The binder, an antibody Fv, covers a mostly helical surface where charged and hydrophobic side chains mingle, along with a neighbouring loop. That surface belongs to a putative zinc finger/thioredoxin domain-containing protein from the FCB group.

Target sequence: MIVACPKCGKRYQVPDEKIGDAPRRLRCRNCSEIFTVAPSSTPPPQKPSSEPVEESSTARARRLARVLASDMVVYNKETVDKARREGNLAEVMCAEIDRSWQLWKSRFPEEAVNRSDLFRDALREILAAGSDDFDGWEP

Starting design: VH: QVQLQQPGTDLVKPGASVKLSCKASGYDITFSSIHWVKQRPGQGLEWIGNIDVYYGKINQNEKFKNKATLTVDKSSSTAYMHLSSLTSEDSAVYYCAIKEPLEAYWGQGTTLTVSS VL: DIVMTQSQKFMSTSVGDRVSVTCKASQNVGDKVAWYQQKPGQSPKALIYSADYRASGVPDRFTGSGSGTDFTLTISDVQSEDLTEYFCEQDFLGYSTFGGGTKLEIK

The two are predicted to dock like this:
């Protein structure tokens, strides 16, 4: 089987019988990295690629929601800090949340219908810093 | 396909004014900011400013405060930059760009030449 | 203004190498840094957003890292098409500035 060092990418031809039916540790002769090689029936370890890696629509939607929530905190830090202490985040940040929701919905209309939890989770984790201010939030 | 259409070239005399256009198609710009960037030949990128399409708010590099005026026409999805009192220092490629947190779309740029 | 400094204007490299382009901000900009590639006669192309998020369609040999004031674009397994110019940009608090650029050249 052909294996590649995960650190340097050097390729080796290794007989299948040397690997057997269980993962084995090998040492790269080029960079001395120790790495695990699985049997041929096991998916190969992910390695560096020069080809684009495409995220799913849902993964992109989650990432955008998290960036939007982070931006609300960064650009409104004093307001957000006060609202966190007073427990009125949803009221105080309503306009920013609505604008961010409208942008998110315009980019991910299917997720806005079926996975609005992704946006609410970003509000909870990032804007509310893990508190429950948004646990019942609906757009 | 998202496209930002800019005229390819413009030739103007010193002291004149010009209005550069940037038309968006295949994209809803309502909640986006339109950015303008200057690049003189063989040089780096210089941010001029942006206009928030939704609120109309403008942020602008102080260097361009009295040089550039930014506007947007929501109904035609077209952003404009008016450059006044042109000098040879204004000869450059001018890009428009839509910037969102995880996306950026750039026009092909307008090459402005200010020459007598 | 927040100044973005790319201390190396030119860097020599070879196809297959690993190269790192650096950018330093004059103040803390959090993770609000993007990286652009620009080929001659073309508009900039976004590679990295938010310091380390690879843009859609960008090969995984491009990696962004850093936060605060020190940022790095790393290109592993350099390809011939990568021998061009790279700019960093900060957009902290809605005001943007660009680095001066770093041009990768064949060794």
């Amino acid at each position: 089987m052909i294996v590649a060092c995960p650190k340097c990418g050097k390729r080796y031809q290794v007989p299948d019988e040397k690997i057997g039916d269980a993962p084995r540790r090998l040492r790269c002769r080029n960079c001395s990295e120790i790495f695990t090689v699985a049997p041929s029936s096991t998916p190969p370890p992910q390695k560096p690629s020069s080809e684009p890696v495409e995220e799913s629509s849902t993964a992109r939607a989650r990432r955008l929601a998290r960036v939007l929530a982070s931006d609300m905190v960064v650009y409104n830090k004093e307001t957000v800090d006060k609202a966190r202490r007073e427990g009125n985040l949803a009221e105080v940040m309503c306009a920013e949340i609505d604008r961010s929701w409208q942008l998110w919905k315009s980019r991910f209309p299917e997720e806005a219908v079926n996975r609005s939890d992704l946006f609410r989770d970003a509000l909870r984790e990032i804007l509310a810093a893990g508190s429950d201010d948004f646990d019942g939030w609906e757009p | 396909q998202v496209q930002l259409q800019q005229p390819g070239t413009d030739l103007v005399k010193p002291g004149a004014s010009v209005k550069l256009s940037c038309k968006a198609s295949g994209y809803d710009i309502t909640f986006s900011s339109i950015h303008w960037v200057k690049q003189r030949p063989g040089q780096g990128l210089e941010w001029i400013g942006n206009i928030d399409v939704y609120y109309g708010k403008i942020n602008q590099n102080e260097k361009f405060k009295n040089k550039a005026t930014l506007t947007v026409d929501k109904s035609s999805s077209t952003a404009y930059m008016h450059l006044s009192s042109l000098t040879s220092e204004d000869s450059a490629v001018y890009y428009c760009a839509i910037k969102e947190p995880l996306e950026a779309y750039w026009g092909q740029g307008t090459t402005l030449t200010v020459s007598s | 203004d927040i100044v973005m400094t790319q201390s190396q204007k030119f860097m020599s490299t070879s196809v297959g190498d690993r190269v790192s382009v650096t950018c330093k901000a004059s103040q803390n900009v959090g993770d609000k840094v993007a990286w652009y590639q620009q080929k001659p006669g073309q508009s900039p192309k976004a590679l990295i957003y938010s310091a380390d998020y690879r843009a859609s369609g960008v090969p995984d040999r491009f990696t962004g890292s850093g936060s605060g004031t020190d940022f790095t674009l790393t290109i592993s397994d350099v390809q011939s098409e990568d021998l061009t110019e790279y700019f960093c940009e900060q957009d902290f608090l809605g005001y943007s500035t660009f680095g001066g650029g770093t041009k990768l050249e064949i060794k």

Numbering is sequential along each chain; residues marked VH or VL are the binder's, and all others are the target's. Every structure and outcome here comes from computation, not from an assay.

## Design 1

What follows from changing VH Ile34 to Val, VL Gly30 to Leu and VL Phe92 to Trp?

Predicted binding is improved, and this becomes the working design. VL Leu30 reaches Val74, and VL Trp92 lies against Val74 and Tyr75, where Phe only grazed Val74. VH position 34 makes no steady contact either way. Fuller hydrophobic cover probably helps, though no substitution is tested alone.

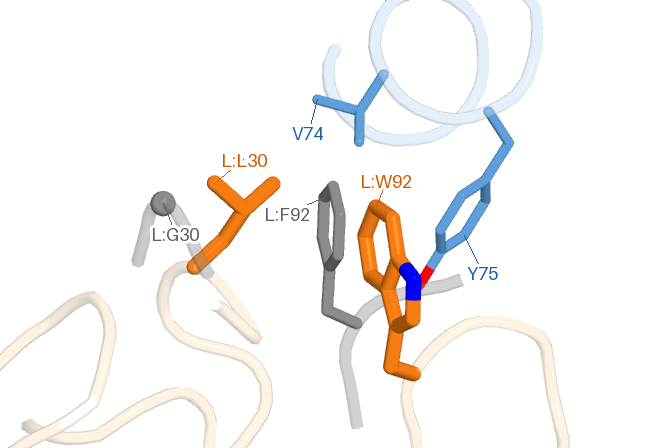
VL Phe92 to Trp and VL Gly30 to Leu beside Val74 and Tyr75, with old side chains gray, new ones orange and target residues blue. These views use one predicted model apiece and draw its polar contacts as dashes; some don't hold up in repeat predictions, and the text doesn't count them.

## Design 2

How do VH Asp52 to Ser and VL Leu93 to Tyr fare?

They come out behind in the prediction. VH Ser52 gives up a salt bridge with Arg99 and meets Tyr75 instead, while VL Tyr93 loses the contact Leu had with Tyr75. The binder shifts toward that tyrosine, apparently without making up for lost packing on Val67, Arg99 and Gln102.

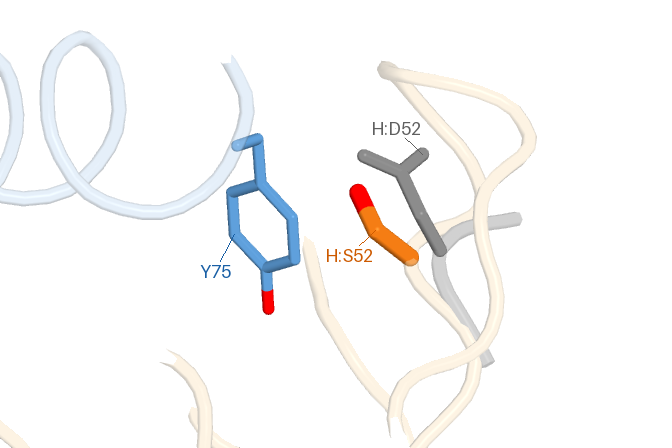
VH Asp52 to Ser near Tyr75, with the old binder overlaid on the new pose.

## Design 3

What about VH Tyr27 to Gln, VH Glu100 to Tyr and VH Tyr105 to Trp?

Computed binding drops steeply, and no reliable pose emerges. VH Glu100 had paired with Arg107, which both tyrosines brushed. Lost charge or added bulk there could be responsible.

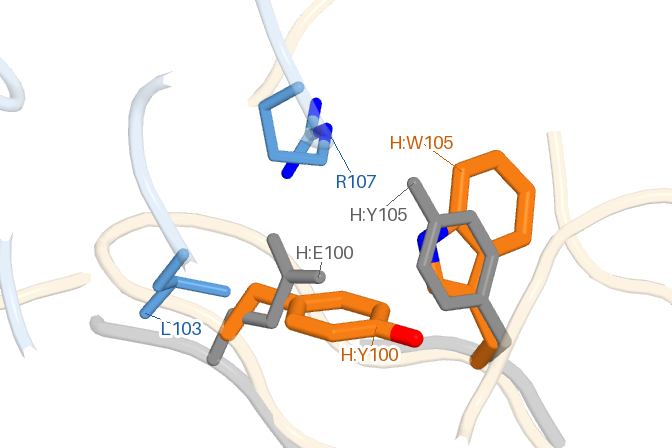
VH Glu100 to Tyr and VH Tyr105 to Trp near Leu103 and Arg107, overlaid on the earlier pose.

## Design 4

What do VH Phe31 to Tyr and VH Ile58 to Val do?

The pair is predicted to be advantageous and joins the working design. Where Phe rested on Gln102, VH Tyr31 spans Arg99, Gln102 and Leu103 and makes a backbone hydrogen bond to Arg99. VH Pro101 also reaches Leu68. VH position 58 stays out of contact, so the tyrosine, whose polar tip suits this mixed surface, is the likelier contributor.

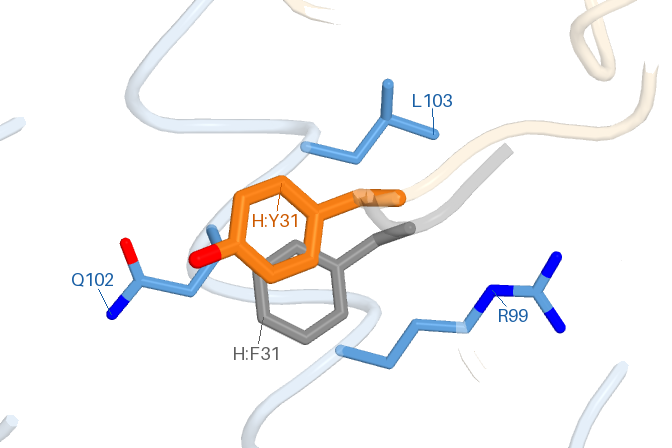
VH Phe31 to Tyr among Arg99, Gln102 and Leu103, with the old binder overlaid on the new pose.

## Design 5

Where do VH Ser33 to Thr and VL Asp91 to Asn lead?

Predicted binding is reduced. VH position 33 still just skims Arg99, and VL Asn91 gains a backbone hydrogen bond to Tyr75. However, VH Tyr31 stops packing against Arg99 and VH Pro101 leaves Leu68, which may outweigh the gain.

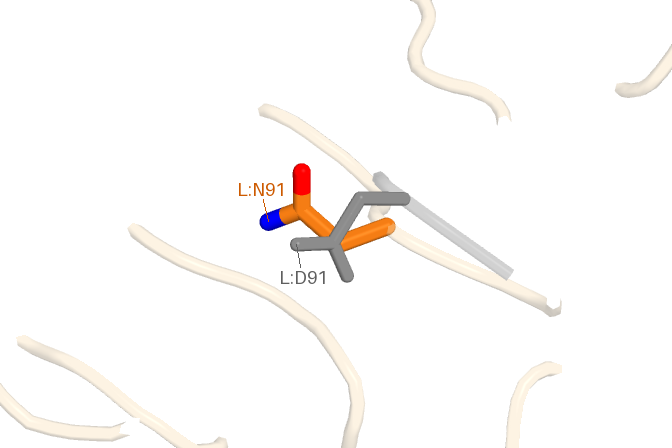
The site of VL Asp91 to Asn, with no target residue near enough to draw.

## Design 6

What happens with VH Leu102 to Ile and VH Glu103 to Lys?

They are predicted to be very damaging, leaving no trustworthy pose. VH Leu102 had nestled against Arg63, Leu64 and Val67, where Ile's branching may fit less well. Lys replaces the salt-bridge partner of Arg107 with a like charge, so repulsion is plausible.

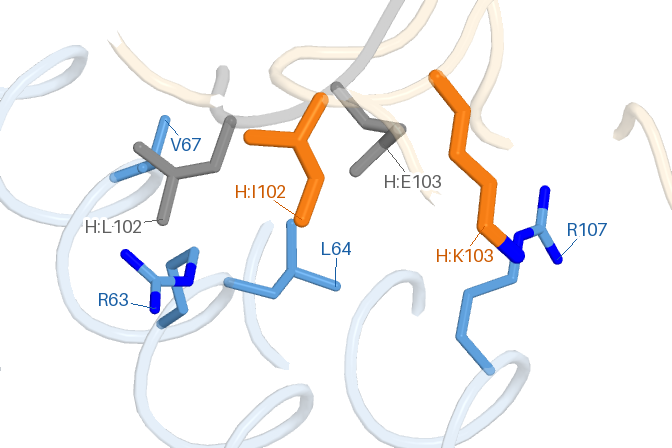
VH Leu102 to Ile and VH Glu103 to Lys, with Arg63, Leu64, Val67 and Arg107.

## Design 7

How does the prediction respond to VH Tyr31 to Phe and VL Trp92 to Tyr?

The design falls far behind. VH Phe31 keeps the backbone hydrogen bond but loses Leu103, and the smaller VL Tyr92 only brushes Val74 and Tyr75. The pose moves and VH Tyr54 loses its hydrogen bond to Asp98, suggesting a loosening across both chains.

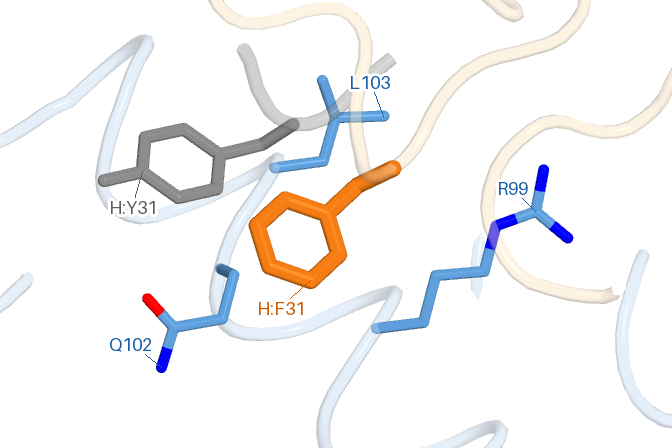
VH Tyr31 to Phe beside Arg99, Gln102 and Leu103.

## Design 8

What comes of VH Tyr55 to Leu, VL Tyr53 to Thr and VL Ser56 to Arg?

Computed binding goes down sharply. The tyrosines' hydrogen bonds vanish, from VH to Glu96 and from VL to Glu55, and the short VL Thr53 hardly reaches Arg63. VL Arg56 brings positive charge against Arg60. Any of these could hurt.

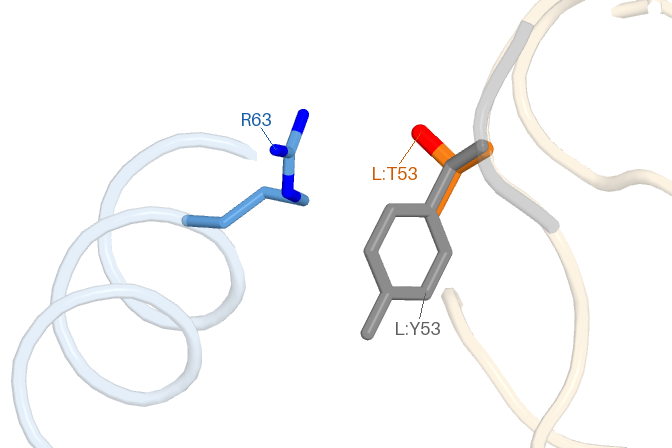
VL Tyr53 to Thr near Arg63, with the old binder overlaid on the new pose.

## Design 9

What is the effect of VH Ser33 to Phe, VH Asp52 to Phe and VH Pro101 to Trp?

Predicted binding is greatly reduced, with no dependable pose. The acid paired with Arg99 is gone, and a large ring replaces the compact proline that fitted against Leu64, Val67 and Leu68. Crowding is a reasonable guess.

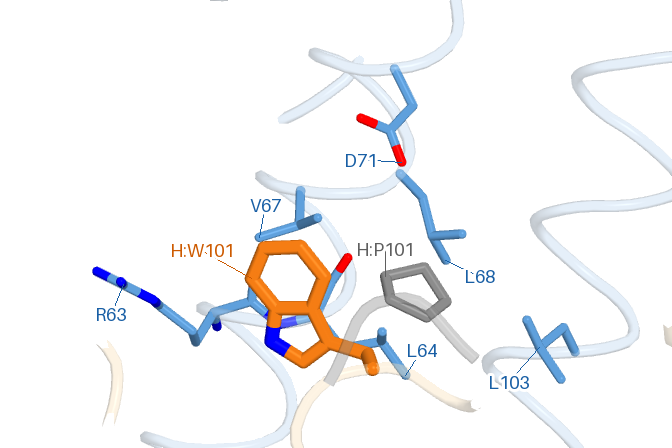
VH Pro101 to Trp near Leu64, Val67, Leu68 and Asp71, overlaid on the earlier pose.

## Design 10

What about VH Val34 to Ile, VH Ala104 to Asp, VL Asp31 to Asn and VL Trp92 to Phe?

This design comes out far behind in the prediction and has no clear pose. Only VL Trp92 had steady contacts, with Val74 and Tyr75, so the contacts hardly explain a loss this large.

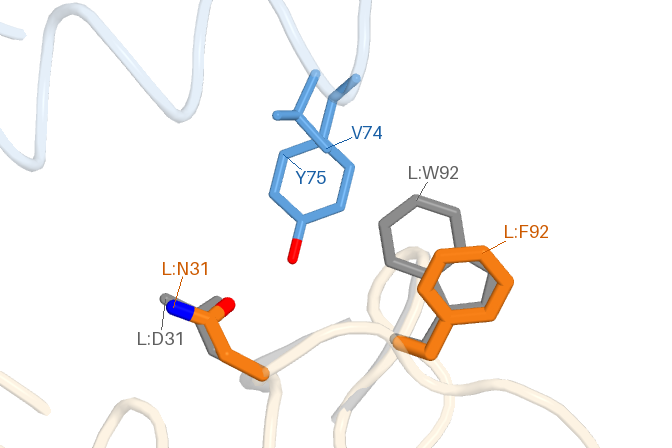
VL Trp92 to Phe and VL Asp31 to Asn, with Val74 and Tyr75, overlaid on the earlier pose.

## Design 11

How do VH Ser32 to Gly, VL Leu30 to Val and VL Ser56 to Thr fare?

Computed binding falls a long way. The direct changes are small: VL Val30 loses a light touch on Val74. Yet the pose shifts, VH Tyr31 releases Arg99 and VH Pro101 leaves Leu68. A flexible glycine next to that tyrosine may unsettle its loop.

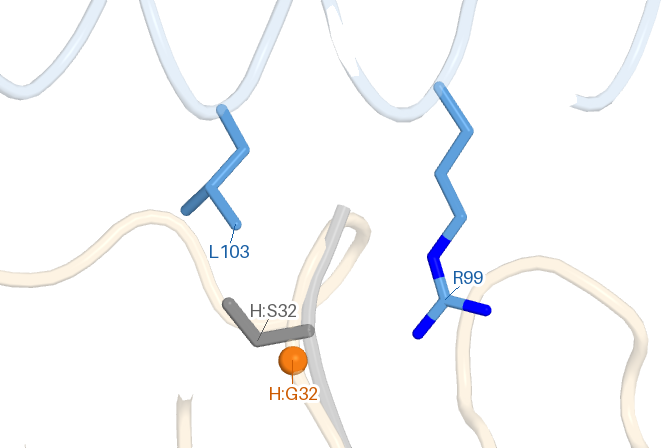
VH Ser32 to Gly near Arg99 and Leu103.

## Design 12

What follows from VH Gly56 to Asp, VH Glu100 to Asp, VH Ala104 to Asp and VL Asp31 to Asn?

The combination comes out ahead in the prediction and becomes the working design. The shorter VH Asp100 keeps Leu103 but drops the Arg107 salt bridge, while VH Pro101 trades Leu64 and Val67 for a backbone hydrogen bond to Arg107. The other three positions make no steady contact. Extra negative charge may suit this arginine-rich surface, but the cause is uncertain. Two substitutions recur from design 10, so they are acceptable in this setting.

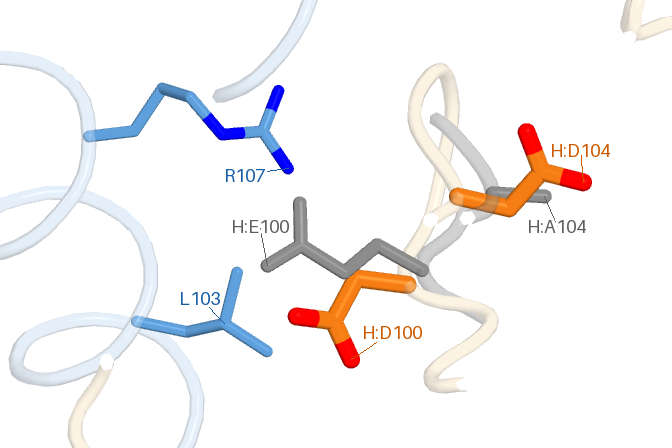
VH Glu100 to Asp and VH Ala104 to Asp, with Leu103 and Arg107.

## Design 13

What do VH Tyr31 to Phe and VH Tyr55 to Trp do?

Predicted binding is reduced. VH Phe31 loses hold of Arg99, and VH Trp55 exchanges the hydrogen bond to Glu96 for packing on Ala95 and Arg99. VH Asp100 gains a salt bridge with Arg107, which apparently cannot offset the missing tyrosines.

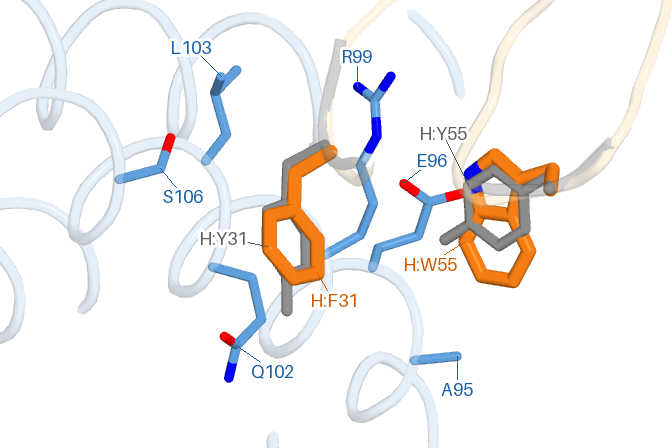
VH Tyr31 to Phe and VH Tyr55 to Trp near Ala95, Glu96, Arg99, Gln102 and Leu103, with the old binder overlaid on the new pose.

## Design 14

Where do VH Asp100 to Glu, VH Glu103 to Leu and VL Trp92 to Phe lead?

Predicted binding is essentially unchanged, and the working design stays. VH Glu100 still rests on the target's Leu103. The new leucine lies against Arg107 without the salt bridge, and VL Phe92 only skims Val74 and Tyr75. The pose shifts, but the contacts don't explain why these losses are tolerated.

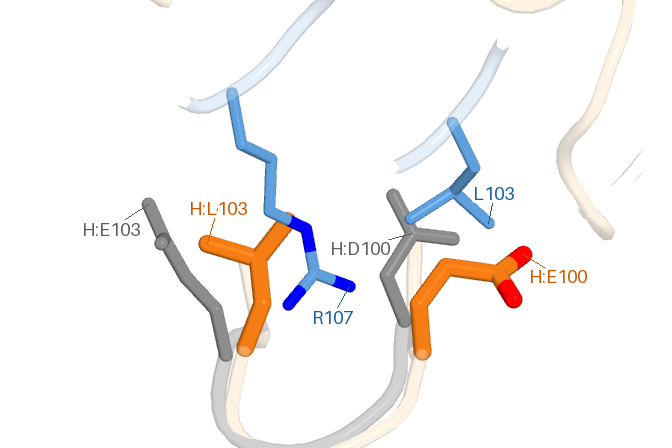
VH Asp100 to Glu and VH Glu103 to Leu near the target's Leu103 and Arg107, with the old binder overlaid on the new pose.

## Design 15

What happens with VH Tyr31 to Ser, VL Tyr53 to Arg and VL Ser56 to Tyr?

They are predicted to be highly damaging. The small VH Ser31 keeps Gln102 and Leu103 but loses Arg99. VL Arg53 gives up the Glu55 hydrogen bond and scarcely meets Arg63, whose charge may repel it. New packing of VL Tyr56 on Arg60 seems insufficient to compensate.

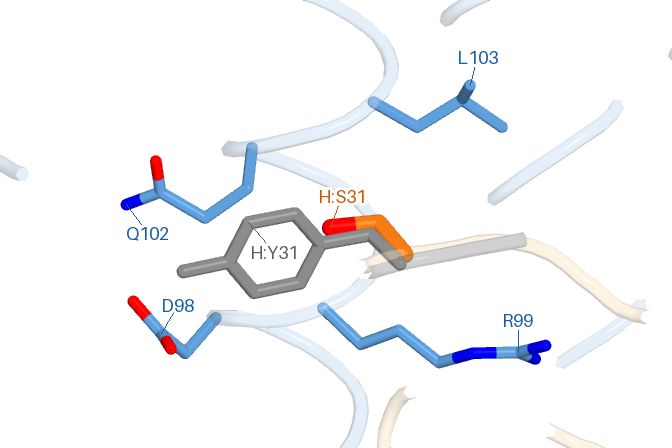
VH Tyr31 to Ser beside Asp98, Arg99, Gln102 and Leu103.

## Design 16

What comes of VH Tyr54 to Arg, VH Tyr55 to Leu, VL Tyr53 to Lys and VL Leu93 to Glu?

Computed binding goes down heavily. The three tyrosines take with them hydrogen bonds to Asp98, Glu96 and Glu55, along with most of their packing, although VL Glu93 still lies on Tyr75. The binder shifts and VH Asp52 loses its salt bridge with Arg99. Positive charges probably make poor replacements beside Arg99 and Arg63.

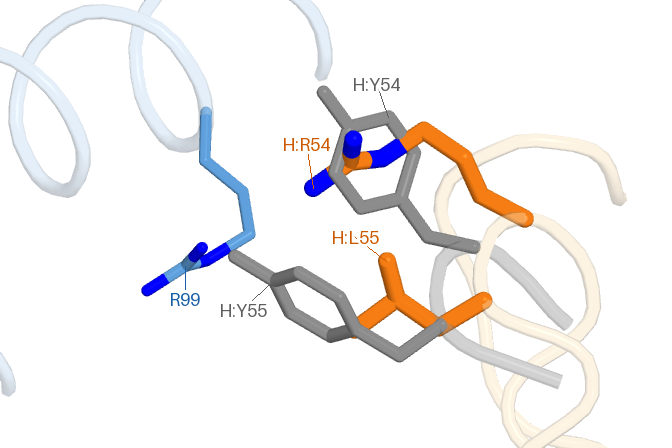
VH Tyr54 to Arg and VH Tyr55 to Leu near Arg99, with the old binder overlaid on the new pose.

## What the target wants

Design 12, which carries the substitutions from designs 1 and 4, is the best overall, with a confidently modelled interface and predicted binding far above the start.

Final design: VH: QVQLQQPGTDLVKPGASVKLSCKASGYDITYSSVHWVKQRPGQGLEWIGNIDVYYDKVNQNEKFKNKATLTVDKSSSTAYMHLSSLTSEDSAVYYCAIKDPLEDYWGQGTTLTVSS VL: DIVMTQSQKFMSTSVGDRVSVTCKASQNVLNKVAWYQQKPGQSPKALIYSADYRASGVPDRFTGSGSGTDFTLTISDVQSEDLTEYFCEQDWLGYSTFGGGTKLEIK

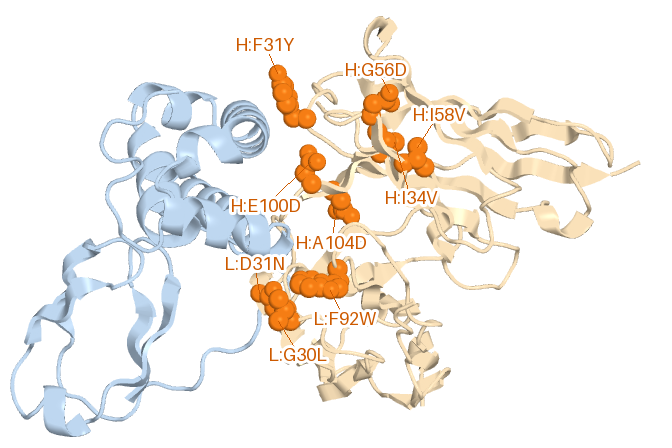
The final complex, with the target pale blue, the binder pale orange and side chains that differ from the start as orange spheres.

The predictions favor tyrosines that combine packing with hydrogen bonding: VH Tyr31 across Arg99, Gln102 and Leu103, VH Tyr54 at Asp98, VH Tyr55 at Glu96, and VL Tyr53 at Glu55 and Arg63. They also favor complementary charges, with VH Asp52 facing Arg99 and VL Lys32 facing Asp71. VH Glu103 pairs with Arg107, although Leu is tolerated there in one combination.

Hydrophobic side chains complete the modelled interface: VH Leu102 against Arg63 and Val67, and VL Trp92 and VL Leu93 over the Val74 and Tyr75 patch, with Phe at VL position 92 tolerated in that same combination.

Because substitutions always come in groups, single-position lessons remain inferences. The predictions argue against replacing the contacting tyrosines, adding positive charge near the target's arginines, and putting bulky rings at VH positions 100 and 101.